# Recognizing a Helix and Loop on a Bacteroidota Toxin

The site on this Bacteroidota toxin poses a problem of mixed chemistry. Hydrophobic side chains lie on a helical surface among charged ones, and a nearby loop presents a polar amide. A binder has to cover the oily groups while leaving each polar group either a partner or access to water.

Target sequence: MPTRHEVQRFLDDFFVKYRIFDILFIERKNPKNAETLLRLEISTAKRRQIIEAISTDDYVEGPLADTLYQCGDMWFFGRNYHNHELYIKISMGRVNSNVLCISFHEAERTMEYPFKKSL

Starting binder, a minibinder of 64 residues: SEEAAEFTLKFHLLKELLLRLADRRLGPGGTEEERRKAHKKAKAKARRTVARFRREYRARRRAQ

Structure prediction before any mutation:
């Protein structure tokens, strides 16, 4: 498991690349991401806002190696939105290209937050 | 212009990221000469990358 400092380092780099190249939302075969946006009425702007607010407190798991998208390590976060727990998977992506959001849907099991202060 | 200011900012941000990554790869054991060379390469890469991105941006605008 990474330290809080290592998670912060990833987020700092991720948000720098996000600012430069923007974020790409991966279209998945399983429609969970799209269904979540519709069910929770999350606009494209709100989705960006939720991701932009991620901090080390929101860390759940990772890094885990990517075997499908060739995008580098995957990092997993959780965010609460109107009493819904969102599971968010992001990656730095390929060199000199977009950062990626691979998952943005409701959590299917309880998530643990190793760095959240008031557990 | 707003375009020029935006791509200048992108260059600065990418340069700082690549310098930071270069320093991490060298670690505390890197020599001053090794750091200087890595920083020179990182700055050049930042310049090339942002120039490419600006050309792609302009191409998209012309196609509209």
């Amino acid at each position: 498991m990474p330290t809080r400092h290592e998670v912060q380092r990833f987020l700092d780099d991720f948000f720098v690349k996000y600012r430069i190249f923007d974020i790409l939302f991966i279209e998945r075969k399983n429609p969970k991401n799209a269904e979540t946006l519709l069910r929770l009425e999350i606009s494209t702007a709100k989705r960006r806002q939720i991701i932009e607010a991620i901090s080390t407190d929101d860390y759940v798991e990772g890094p885990l190696a990517d075997t499908l998208y060739q995008c580098g390590d995957m990092w997993f976060f959780g965010r609460n939105y109107h009493n819904h727990e969102l599971y968010i998977k992001i990656s730095m992506g390929r060199v000199n290209s977009n950062v990626l959001c691979i998952s943005f849907h409701e959590a299917e099991r309880t998530m643990e937050y190793p760095f959240k202060k008031s557990l | 212009s707003e375009e020029a200011a935006e791509f200048t900012l992108k260059f600065h941000l990418l340069k700082e990221l690549l310098l930071r990554l270069a320093d991490r790869r060298l670690g505390p054991g890197g020599t001053e000469e090794e750091r200087r060379k890595a920083h020179k390469k990182a700055k050049a890469k930042a310049r090339r990358t942002v120039a490419r991105f600006r050309r792609e941006y302009r191409a998209r605008r012309r196609a509209q």

All structures and binding outcomes here are computed, and none is measured.

The binder's first helix follows the target's R9, D13, V16, K17, R19, I20 and F21. Its second helix meets the target's F21 and loop residues V95 and N96. Each design makes one or more swaps in the working design, meaning the best so far, and is compared with it.

## 1. L14H

Swapping leucine for histidine at position 14, in the first helix, gives a design that scores below the start. Binder L14 rests against the target's I20 and F21, while the variant has no reliably modelled placement. A polar ring may cover these hydrocarbon groups less well in this setting. Leucine stays.

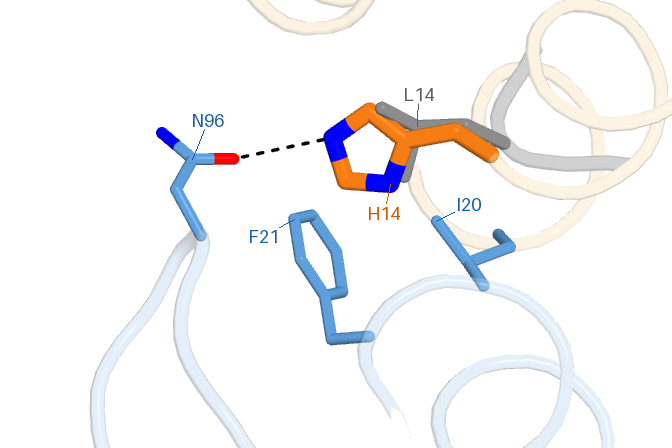
L14H beside target I20, F21 and N96, with the old side chain in gray, the new one in orange and target residues in blue. In every panel, a dashed line is a polar contact in that particular model; the text counts only contacts that most of the models share.

## 2. R20Y

With R20Y in the first helix, the binder is predicted to bind more weakly. The arginine forms a salt bridge with target D13, which neutral tyrosine cannot reproduce. Losing that pairing is the likely cost, although the tyrosine's own contacts are uncertain. The swap is dropped.

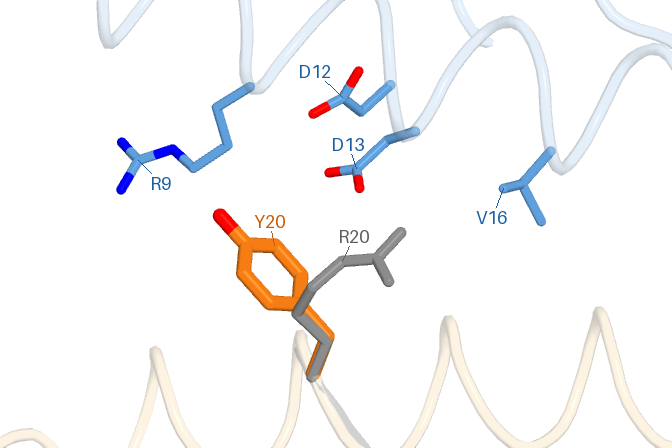
R20Y laid onto the earlier design's pose, near target R9, D12, D13 and V16.

## 3. E6W, L14H and R24D

The predicted effect of combining E6W, L14H and R24D, all in the first helix, is negative. The swaps remove the side chains that form salt bridges with target R19 and D13, and alter the cover over target I20 and F21. Binder D24 might also repel target D13. No dependable complex emerges to show which change matters most, and none is kept.

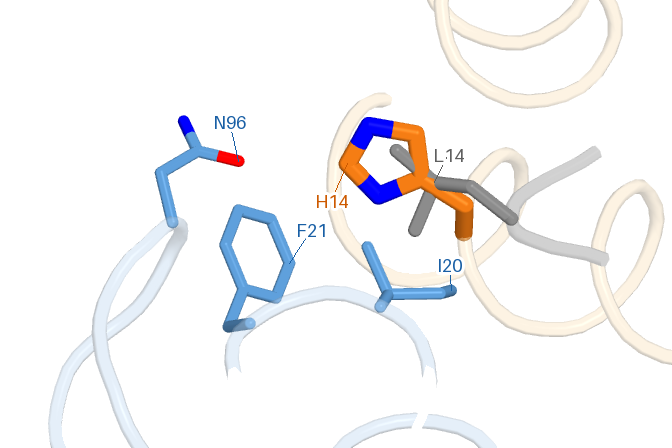
The L14H swap of this design, with target I20, F21 and N96.

## 4. L17F

L17F scores below the working design and is set aside. From the first helix, binder L17 lies across target D13, V16 and K17, a reminder that charged residues also offer carbon surface. A larger, rigid ring may fit there poorly, but the modelled arrangement is too uncertain to show a clash.

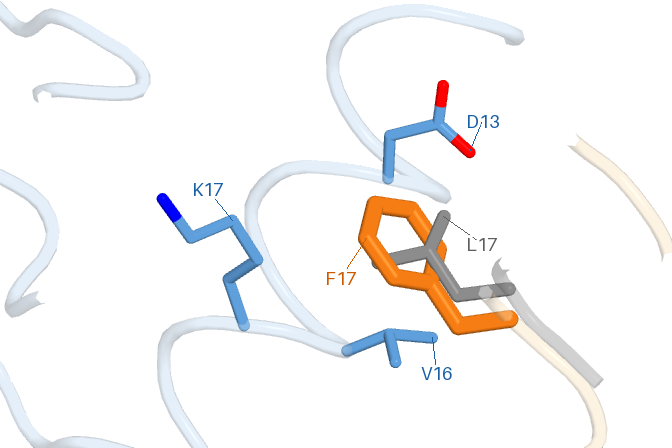
L17F beside target D13, V16 and K17.

## 5. L9K, L14K and F53Y

A design carrying L9K and L14K in the first helix and F53Y in the second is predicted to bind more weakly. Beforehand, binder L9 only grazes target R19, while binder L14 and F53 both meet target F21. The new contacts cannot be assigned. Placing a charge or a hydroxyl against hydrophobic surface could be costly, though the swaps are not separated. All are dropped.

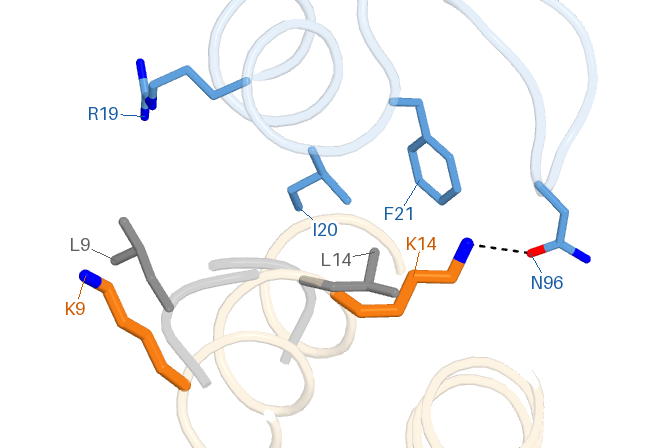
L14K and L9K with target R19, I20, F21 and N96.

## 6. R24I

R24I, late in the first helix, has a negative predicted effect. Binder R24 has mixed surroundings: it leans on the like-charged target R9 but forms a salt bridge with target D13. Isoleucine removes both the repulsion and the attraction, and the binder's position becomes uncertain. The arginine's favorable contacts seem to outweigh its cost, and it remains.

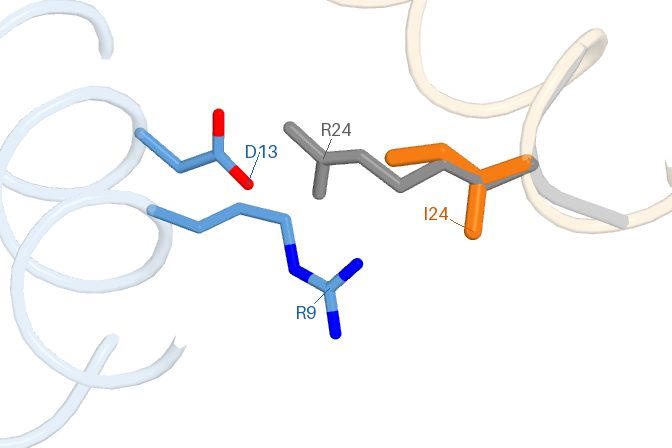
R24I superimposed on the earlier design's pose, beside target R9 and D13.

## 7. R20G

The R20G variant scores below the working design and is not kept. Glycine leaves no side chain to reach target D13, and its flexibility can loosen a helix. No firm placement is found. Since glycine and tyrosine both fall short here, their shared lack of positive charge is the simplest explanation.

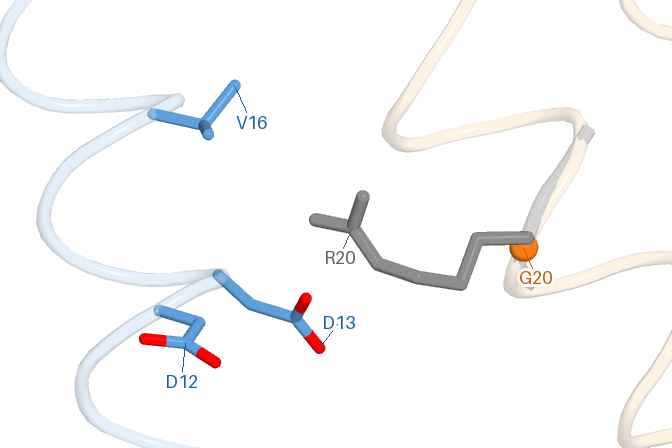
R20G laid onto the earlier design's pose, near target D12, D13 and V16.

## 8. E6W

On its own, E6W gives a binder predicted to bind more weakly. The glutamate, early in the first helix, pairs with target R19. Tryptophan can stack against arginine in principle, but there is no trustworthy structure to suggest it does so here. The salt bridge appears more useful, and glutamate is retained.

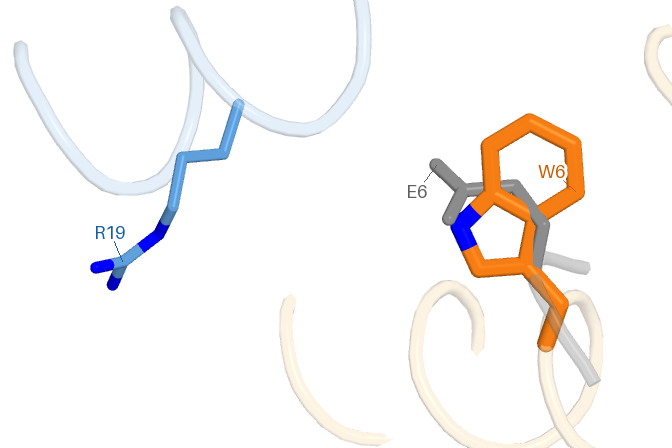
E6W next to target R19.

## 9. R24K, K45L and F53W

Together, R24K, K45L and F53W score below the working design. The original residues contact target R9 and D13, V95, and F21, respectively, and their replacements cannot be located with confidence. Lysine keeps the charge with less reach, leucine removes a charge, and tryptophan adds bulk. Any could contribute, and the start remains the working design.

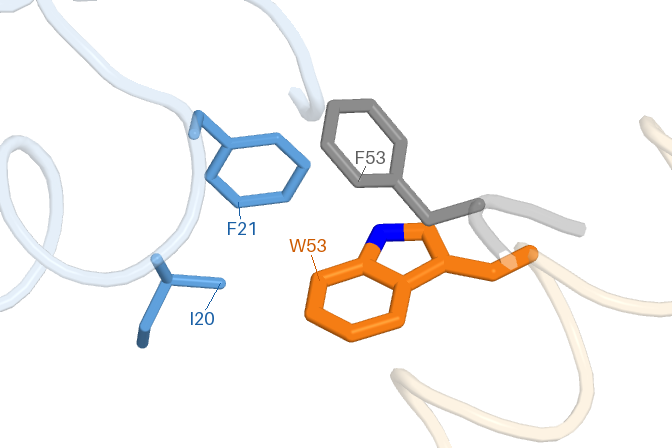
F53W with target I20 and F21.

## 10. K45E

With K45E in the second helix, the binder is predicted to bind far more tightly. The lysine lies against target V95, whereas the glutamate makes a hydrogen bond to neighboring target N96. A carboxylate is a good acceptor, so this bond plausibly fixes the helix against the loop. Reducing the positive charge of a helix rich in lysine and arginine may also help. K45E enters the working design.

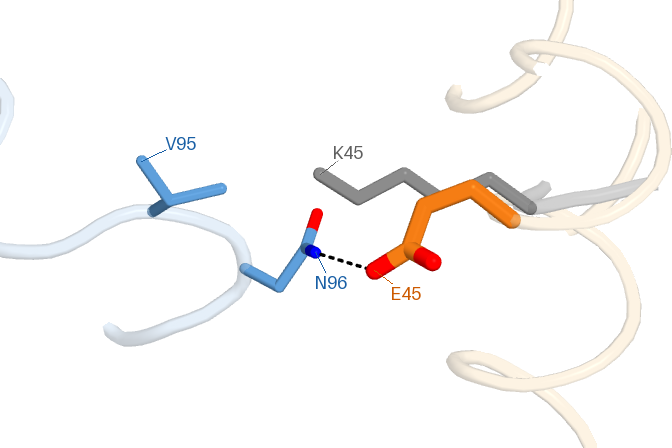
K45E beside target V95 and N96.

## 11. L14V

Added to the E45 design, L14V has a strongly negative predicted effect. Valine is shorter than leucine and less comfortable in a helix, so it may fail to reach target I20 and F21. This remains an inference because the variant settles into no clear binding geometry. The swap is discarded.

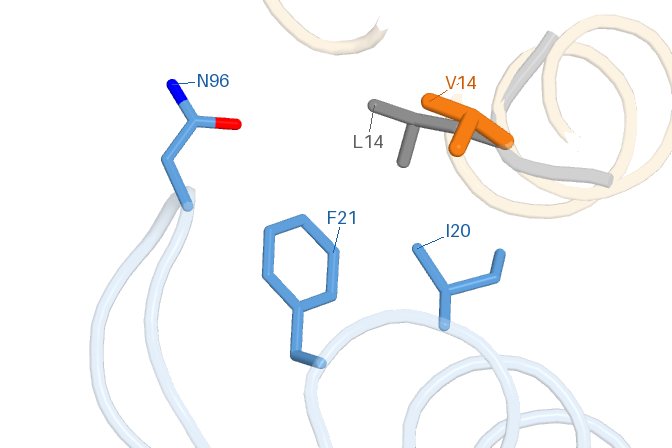
L14V near target I20, F21 and N96.

## 12. L14W

L14W scores far below the working design. Tryptophan still meets target I20 and F21 and adds target K17, while binder F53 gains contact with target I20. However, that same I20 loses its contact with binder L13 and its backbone hydrogen bond with binder K10. K10 also ceases to sit near the like-charged target R19. The bulky ring seems to make room at its neighbors' expense, and it is not carried forward.

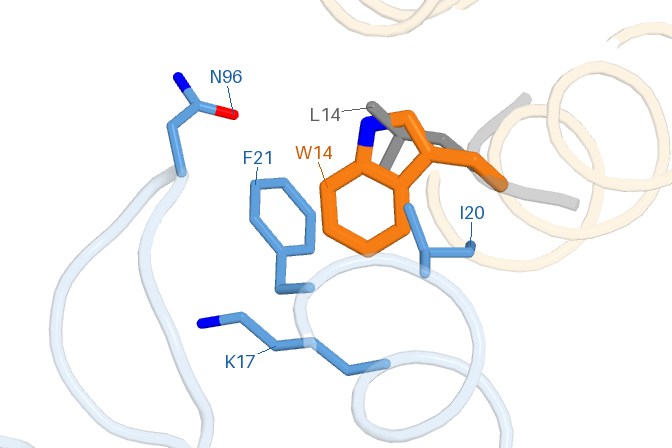
L14W among target K17, I20, F21 and N96.

## 13. G30A

The predicted effect of G30A is essentially neutral. Position 30 lies in the loop between the binder's helices, where neither glycine nor alanine makes lasting contact with the target. The working design keeps glycine.

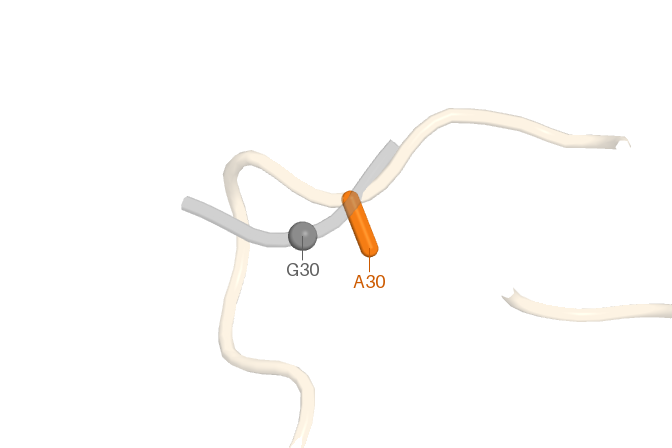
G30A, with no target residue close enough to be drawn.

## 14. L14H, L19K and T31S

Combining L14H, L19K and T31S yields a design that scores above the working design. Binder H14 preserves the leucine's contacts with target I20 and F21 and adds a hydrogen bond to target N96. Binder positions 19, in the first helix, and 31, in the loop, make no consistent target contact before or after. Elsewhere, binder L13 loses touch with target R19, and binder L17 with target V16.

The histidine's bond is a tempting explanation, but L14H alone scores below the start in design 1. Binder E45 may now hold target N96 within reach, or the accompanying swaps may act indirectly. No design separates these possibilities, and all three swaps are carried forward.

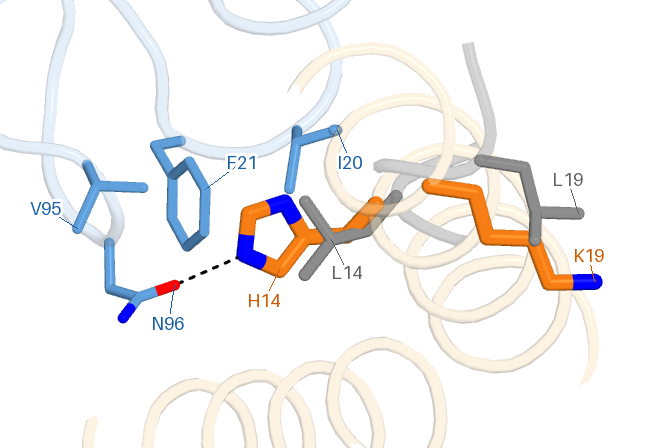
L14H and L19K with target I20, F21, V95 and N96.

## 15. F53M

The F53M variant is predicted to bind more tightly. In the second helix, phenylalanine contacts target F21, while methionine reaches both F21 and I20. Its flexible, unbranched chain probably follows this hydrophobic surface more closely than a rigid ring. M53 joins the working design.

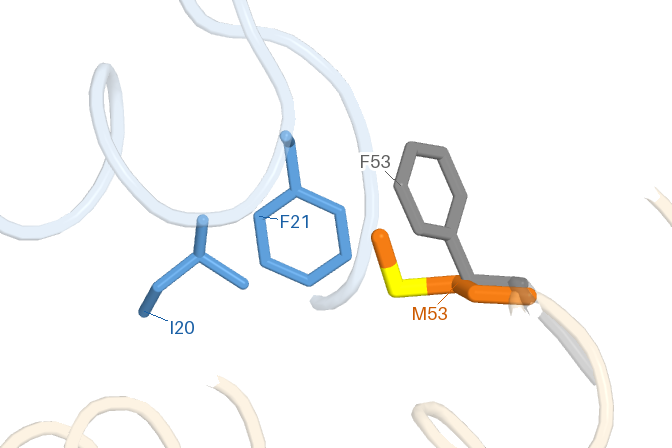
F53M beside target I20 and F21.

## 16. A4D

A4D scores about level with the working design. Position 4, near the beginning of the first helix, holds no persistent target contact as either alanine or aspartate, which probably explains why the added charge matters little. Alanine stays.

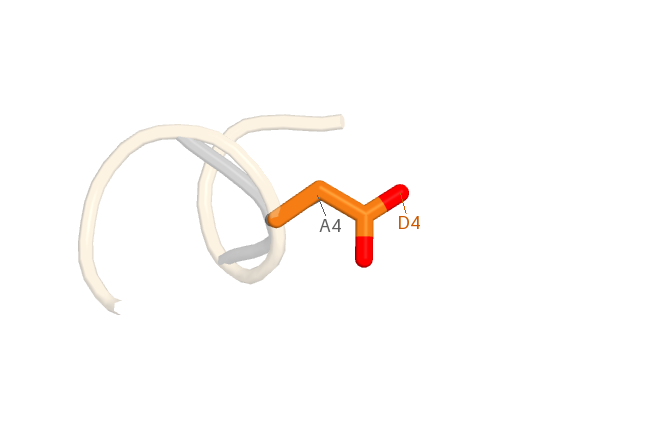
A4D, with no target residue near enough to appear.

## What the target asks of a binder

The best design overall is design 15, which carries L14H, L19K, T31S, K45E and F53M. It scores far above the start, and its interface is modelled with confidence.

Final sequence: SEEAAEFTLKFHLHKELLKRLADRRLGPGGSEEERRKAHKKAKAEARRTVARMRREYRARRRAQ

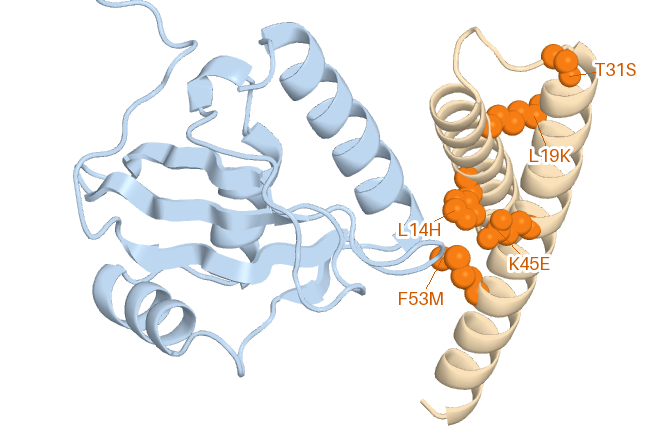
The whole final complex, with the target in pale blue, the binder in pale orange and side chains that differ from the start as orange spheres.

The predictions favor hydrogen-bonding partners around target N96. Glutamate at binder position 45 has the clearest support, giving a large gain as a single swap. Binder H14 and T49 also bond to N96, and binder R52 engages its backbone.

Over target I20 and F21, they favor medium-sized side chains: methionine at binder position 53, and leucine at 14 or, in the company of E45, K19 and S31, histidine. Binder K10 and L13 complete the cover of target I20, with K10 also bonding to the target backbone. Valine and tryptophan at binder position 14 are strongly disfavored, and leucine is preferred to phenylalanine at 17.

On either side of this patch, the predictions favor complementary charges, with binder E6 facing target R19 and binder R20 and R24 facing target D13. Swaps that give up these salt bridges are the ones to avoid, even when they would also relieve a nearby repulsion.